Side-chain swaps in a minibinder against UDP-2,3-diacylglucosamine hydrolase

The starting design is a 67-residue minibinder that lays its first two helices against a mostly helical patch of UDP-2,3-diacylglucosamine hydrolase from Oceanospirillales. All structures and effects on binding described here come from computer prediction, not from experiment.

Target sequence: MAIYFISDLHLEPAQKAITDGFLSFLDSLKGAEELYILGDFFEVWIGDDYSNEYIELINQALQQCSARGTKIYFMHGNRDFLVGQAWCDNAHCELLDESKLITLGDESILLIHGDSLCTDDVEYMKARVMLRNPQWQEQLLAKSIPERIEFAKQVRNESKESQKGKSYEIMDVNQEAVDKALSEANCATLIHGHTHRPNIHHWEFEGEARTRYVLGDWGDKGWFIKWQAGEDLKLESFDL

Starting binder sequence: MTKNERNSLTLKQLFKETFESDLSDREKLSAVKFLILFMKVLPFYTPEELKEFDEFIEKGKEIEKKL

Predicted complex (target, then binder):
């Protein structure tokens, strides 16, 4: 049976082509065993106590996919870090920690969103300390919904200003951080998103062959990784 | 230690690390602007904490004037 991985859809109402492509992608998963959503699924998340017609459209699609027998897993990205257990229960998703180790065939695969590996982006890494801090998140969630929406707008504006003048090398993953994560997990294969630079990287570390699969962001194309028993992982895309 | 006290200490440390870093002034200013946004989420500060954070904010303004 097939297992699928996606990330970085940045779903929002204004992105109709991406939304329609996601709905079609879910319909195409008939017979899929598992689907992993590795973060930045939503462009922004205000809290599980906020909903609208767009969010309900997405919820219903996930519920229908789950009802067809696909087990769905959700991992936070840097945009949707406020997604909580209540939404995951409602959408029939299992909420994952910041990392997940899975077994495909006889191989262990490390799953992360990828932002934690961007250690050269020191400014972002400092912001990340607070964004992923549960005690701070609780204080943010205690604000009114209009206050949370305003905060999200301010963060988005500062993020855009911050990215001006940064090279893509600074915003990419740091290779030492990648190798450290794989060594600590005792595995040789990583799947992540975040960097918006889809590719498959092969290298050797201390005599061990290692592989890193990078999911693309959804825009002109939808991106996914697929696995089937007896086959290698495949990074694929389709036009949106 | 309360959640607010823990958050306040974390923010203080992040401000200090930013100013003491070898980041460029533009990078420091950008980091400080994020930290100020995060700081405004907390519901209250002691007078001592407010004084400390005011000093950090003024340092950020001094950097901004140079750019």
């Amino acid at each position: 049976m097939a297992i699928y991985f996606i990330s970085d859809l940045h779903l929002e109402p204004a992105q109709k082509a991406i939304t329609d492509g996601f709905l079609s992608f879910l319909d195409s998963l008939k017979g899929a065993e598992e689907l992993y959503i590795l973060g930045d699924f939503f462009e922004v998340w205000i809290g599980d106590d906020y909903s609208n017609e767009y969010i309900e459209l997405i919820n219903q699609a996930l519920q229908q996919c789950s009802a067809r027998g696909t087990k769905i897993y959700f991992m936070h990205g840097n945009r949707d870090f406020l997604v909580g257990q209540a939404w995951c229960d409602n959408a029939h998703c299992e909420l994952l920690d910041e990392s997940k180790l899975i077994t495909l065939g006889d191989e262990s695969i490390l799953l992360i969103h990828g932002d934690s590996l961007c250690t050269d982006d020191v400014e972002y890494m400092k912001a990340r300390v607070m964004l992923r801090n549960p005690q701070w998140q609780e204080q943010l969630l205690a604000k009114s919904i209009p206050e949370r929406i305003e905060f999200a707008k301010q963060v988005r504006n500062e993020s855009k200003e911050s990215q001006k003048g940064k090279s893509y090398e600074i915003m990419d993953v740091n290779q030492e951080a990648v190798d450290k994560a794989l060594s600590e997990a005792n595995c040789a294969t990583l799947i992540h998103g975040h960097t918006h630079r889809p590719n498959i990287h092969h290298w050797e570390f201390e005599g061990e062959a290692r592989t890193r699969y990078v999911l693309g962001d959804w825009g002109d194309k939808g991106w996914f990784i697929k696995w089937q028993a007896g086959e290698d992982l495949k990074l694929e895309s389709f036009d949106l | 230690m309360t959640k607010n006290e823990r958050n306040s200490l974390t923010l203080k440390q992040l401000f200090k690390e930013t100013f003491e870093s070898d980041l460029s002034d533009r990078e420091k200013l950008s980091a400080v602007k994020f930290l100020i946004l995060f700081m405004k989420v907390l519901p209250f500060y002691t007078p001592e904490e407010l004084k400390e954070f005011d000093e950090f904010i003024e340092k950020g303004k001094e950097i901004e004037k140079k750019l």

On the binder's first helix, K3 and E17 form salt bridges with target E138 and K126, respectively, while T10, L11 and L14 gather around target M130. On the second, F38 and V41 meet a nonpolar surface that includes target W136 and F151, and K33, F34 and L37 lie along target E158. Throughout, residues numbered above 100 belong to the target and the rest to the binder.

Round 1 applies T18Y/L23Y to a threonine that grazes target K126 and a loop leucine that rests on target V122. The variant is predicted to bind far more weakly, so the start remains the running best. No reliable bound arrangement emerges. The aromatic rings may be too bulky here, though neither swap can be singled out.

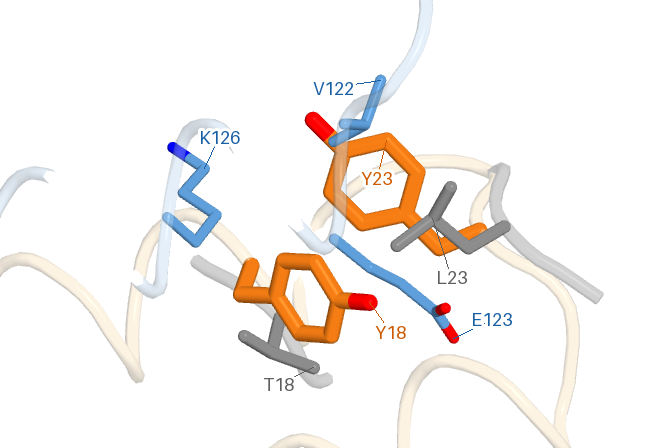
T18Y/L23Y is shown near target V122, E123 and K126, with old side chains in gray, new ones in orange and target residues in blue. Only one of the repeated predictions is pictured each time, with dashes for its possible hydrogen bonds; some don't hold up in repeat predictions, and the text doesn't count them.

In round 2, L14M replaces a first-helix leucine touching target K126, V129 and M130. The swap is predicted to be neutral and is not kept. Methionine holds on to V129 and M130 but not K126, and several contacts shift elsewhere. Either nonpolar side chain seems able to cover this spot.

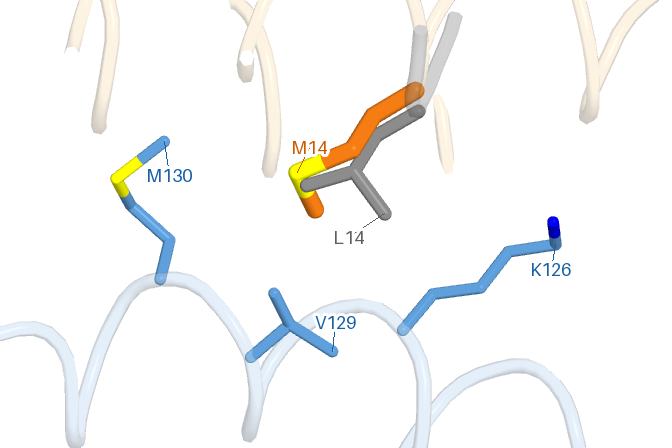
L14M is shown with target K126, V129 and M130.

Round 3 makes L35F on the second helix, where leucine has no consistent contact with the target. This design outperforms the start in silico and becomes the running best. The phenylalanine reaches target K126, probably by laying its ring against the hydrocarbon stretch that carries the lysine's charged tip.

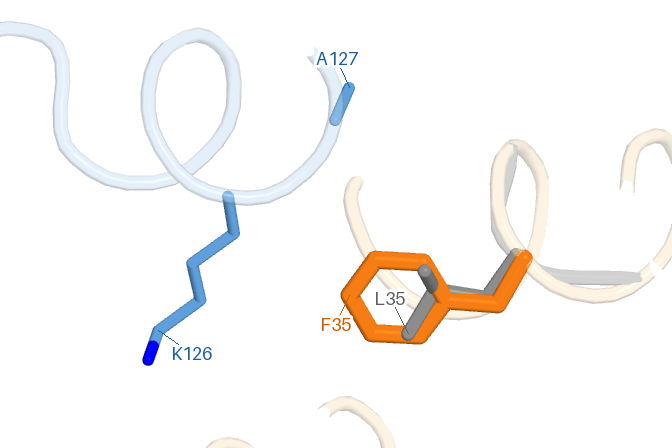
L35F is shown with target K126 and A127.

Round 4 tests F35Q/V41L. Binder F35 leans on K126, while V41 sits among target W136, Q139, L140 and F151 and hydrogen bonds through its backbone to K143. The pair is predicted to be strongly deleterious and is dropped. Glutamine only skims K126. Leucine occupies much the same site as valine, but the hydrogen bonds from binder N7 to the Q135 backbone and from the F38 backbone to W136 disappear. Losing the ring, wedging in a longer side chain, or both could be responsible.

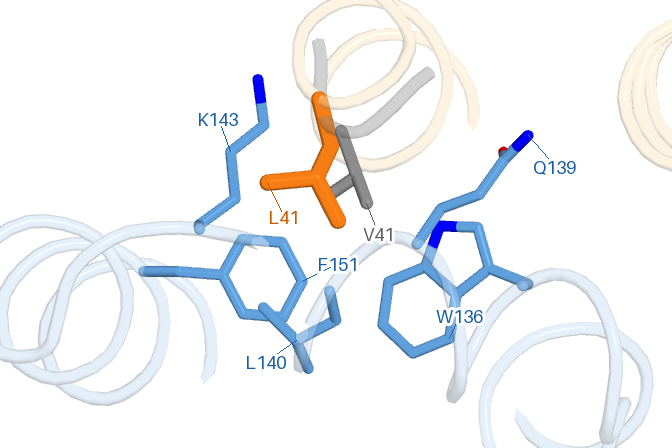
V41L is shown with target W136, Q139, L140, K143 and F151.

The swap in round 5 is F34M, at a second-helix ring that in the running best contacts target A127, E158, S159 and S162. The variant is predicted to bind more tightly and is carried forward. Methionine settles against V155 and E158, and the backbone of binder K40 gains a hydrogen bond to target K143. A flexible chain reaching nonpolar V155 may seat the helix better than a rigid ring among largely polar neighbors.

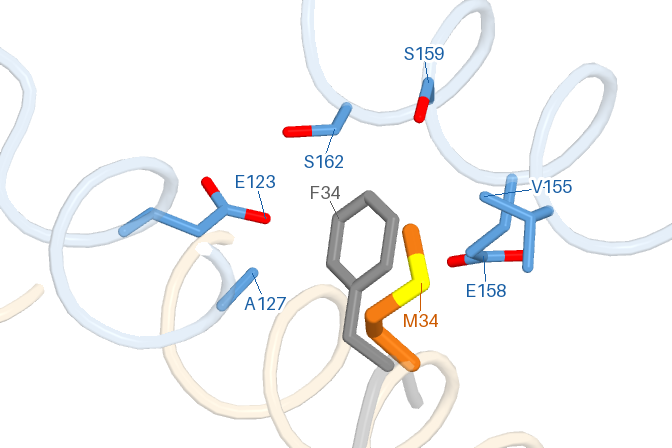
F34M is shown with target E123, A127, V155, E158, S159 and S162.

Round 6 introduces T18V/L42I. Binder T18 lies at the fringe of target K126, and loop residue L42 brushes W136, Q139 and K143. Together the swaps are predicted to be beneficial, and both enter the running best. Valine now sits against K126, isoleucine stays in marginal contact with W136 and Q139, and binder P43 picks up Q139. Trading a hydroxyl for a methyl plausibly suits the lysine's hydrocarbon stem, but the loop change may also contribute.

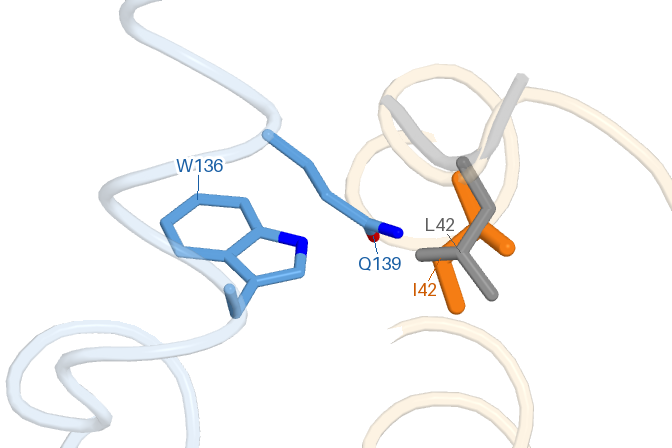
L42I is shown with target W136 and Q139.

In round 7, E17W/V41I alters the glutamate paired with target K126 and the valine beside W136, Q139, L140 and F151. The design underperforms the running best in silico and is set aside. Tryptophan contacts V122 and K126 but cannot form the salt bridge, and binder V18 loses K126. Isoleucine retains the valine's partners and also presses on K143. The added surface may not repay the lost charge pair, or position 41 may be crowded.

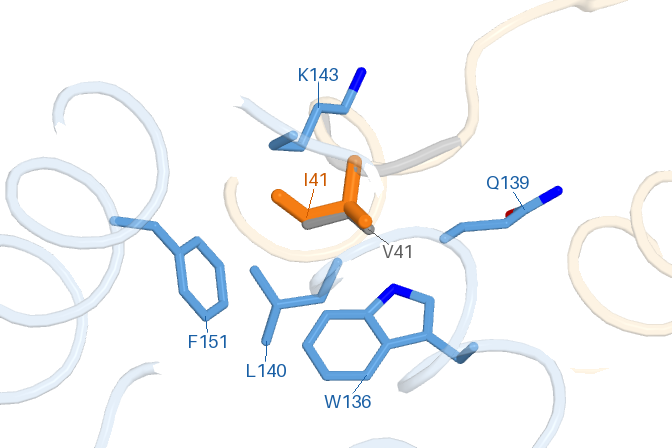
V41I is shown with target W136, Q139, L140, K143 and F151.

Round 8 makes K33Q, changing a second-helix lysine that runs alongside target E158. The variant is predicted to bind far worse, and the lysine stays. The binder cannot be placed on the target with confidence, so the glutamine's contacts are unknown. Although K33 shows no salt bridge, its positive charge near the acidic E158 may matter more than its modest contact suggests.

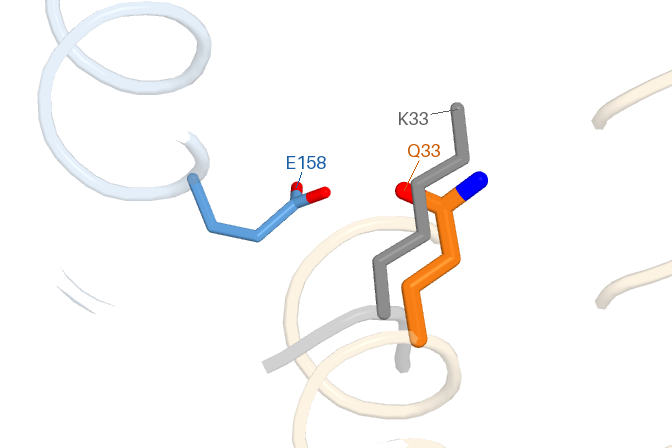
K33Q, laid onto the earlier design's pose, is shown with target E158.

Round 9 examines N7S on the first helix. The asparagine touches target Q135 and W136 and hydrogen bonds to their backbones and to Q139. Predicted binding is about the same, leaving the running best unchanged. Serine gives up Q135 but preserves the bonds to W136 and Q139, which may be enough. The contact between binder F35 and K126 also lapses without evident cost, so it may not fully explain round 3.

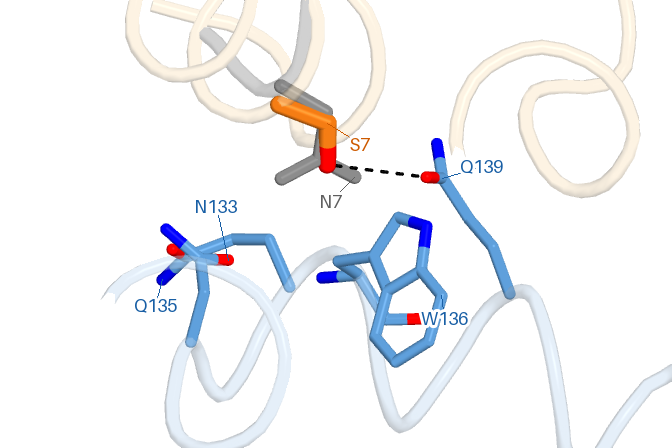
N7S is shown with target N133, Q135, W136 and Q139.

In round 10, F38S replaces a ring surrounded by target A127, M130, L131, W136 and F151. The swap is predicted to be severely deleterious and is discarded. The modelled complex is too uncertain to assign contacts. A small polar serine presumably leaves this hydrophobic pocket unfilled.

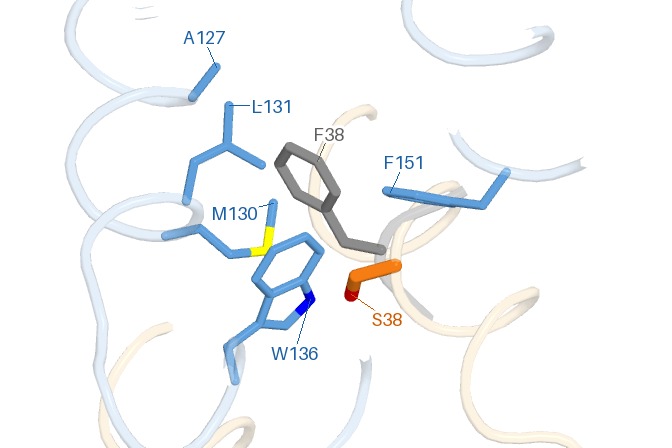
F38S is shown with target A127, M130, L131, W136 and F151.

Round 11 applies V41T/I42L to the valine against target W136, Q139, L140 and F151 and the isoleucine lightly touching W136 and Q139. This variant is predicted to bind more weakly and is not retained. Threonine hydrogen bonds to W136 but keeps close packing only with F151, while leucine sits much as isoleucine does. Binder L11 loses M130, and the F38 backbone loses its bond to W136. A hydroxyl in a nonpolar site is the likelier cause, though the swaps are not tested apart.

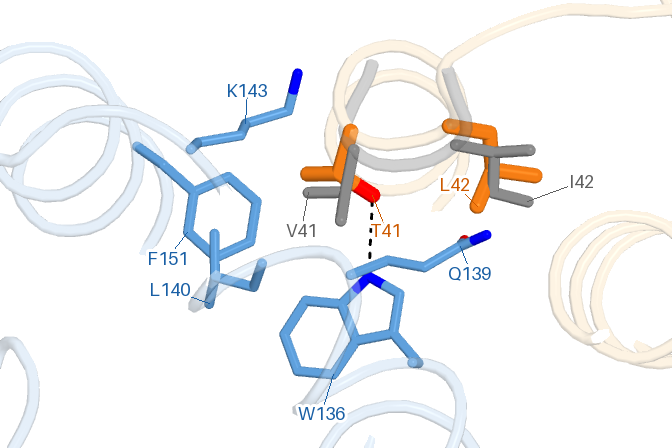
V41T/I42L is shown with target W136, Q139, L140, K143 and F151.

Round 12 tests E17A/E27Y. Binder E17 forms the salt bridge with target K126, whereas E27, on the second helix, lies near the like-charged target E123. The pair underperforms by a wide margin in silico, and both glutamates stay. Alanine still touches K126, and tyrosine meets E123 and K166. Any relief of repulsion seems outweighed by the missing salt bridge, as round 7 would suggest, or by a poor fit of the tyrosine.

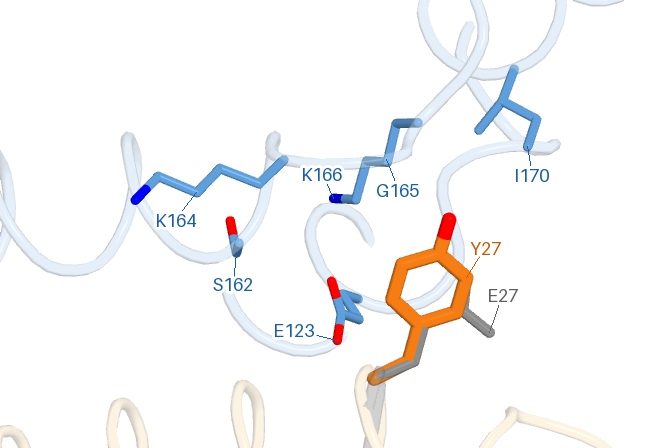
E27Y is shown with target E123, S162, K164, G165, K166 and I170.

In round 13, S30R/L37F changes a second-helix serine hydrogen bonded to target E123 and a leucine lying across Q154, V155 and E158. The design is predicted to bind worse and is passed over. Arginine makes a salt bridge with E123 and reaches S162, but phenylalanine misses V155, and binder V18 loses K126. The new charge pair may not compensate for the lost nonpolar contacts, although either swap could be at fault.

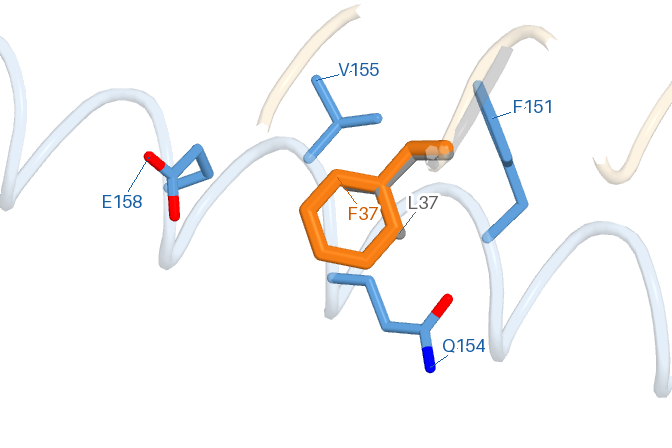
L37F is shown with target F151, Q154, V155 and E158.

Round 14 makes F38H, at the phenylalanine enclosed by target A127, M130, L131, W136 and F151. The variant is predicted to bind much more weakly and is rejected. Its position on the target is uncertain. Taken with serine, this suggests that the pocket needs hydrophobic bulk, which a smaller, polar ring does not supply.

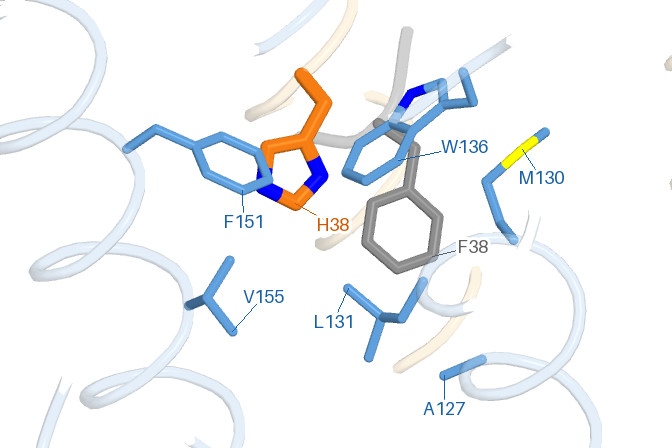
F38H, laid onto the earlier design's pose, is shown with target A127, M130, L131, W136, F151 and V155.

Round 15 introduces R6Q/K40G. Binder R6 has no lasting target contact, and the K40 side chain only grazes K143 and Q154. The combination is predicted to be neutral and is not adopted. Glutamine brushes Q135 and glycine brushes K143, consistent with both side chains being peripheral to the interface.

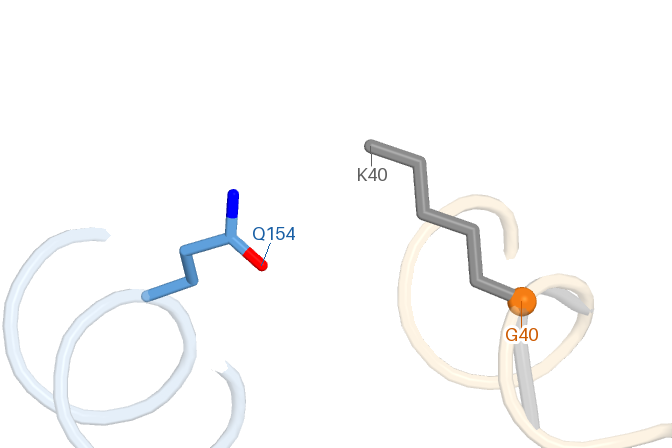
K40G is shown with target Q154.

The best design overall is that of round 6. It carries T18V/F34M/L35F/L42I, has a confidently modelled interface and is predicted to bind far more tightly than the start.

Final binder sequence: MTKNERNSLTLKQLFKEVFESDLSDREKLSAVKMFILFMKVIPFYTPEELKEFDEFIEKGKEIEKKL

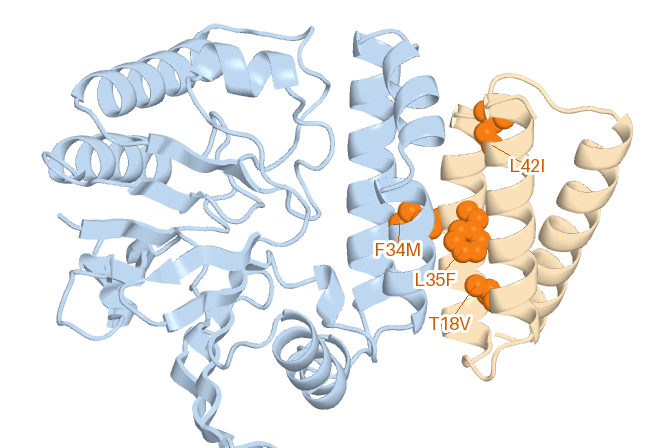
The whole final complex is shown with the target in pale blue, the binder in pale orange and the side chains that differ from the start as orange spheres.

For this target, the predictions favor a large hydrophobic ring at binder position 38, facing target M130, L131, W136 and F151, and a positively charged lysine at 33 beside target E158. They prefer flexible methionine to phenylalanine at 34, near target V155, and phenylalanine to leucine at 35, near target K126. Paired swaps give less certain support to compact, nonpolar valine at 41, glutamate at 17 for the K126 salt bridge, valine at 18 with isoleucine at 42, and serine at 30 with leucine at 37. Positions 6, 7, 14 and 40 tolerate the swaps tried. The predictions argue against small or polar residues at 38 and neutral glutamine at 33 and, more tentatively, against removing the charge at 17, placing tyrosines at 18 and 23, or making 41 larger or more polar.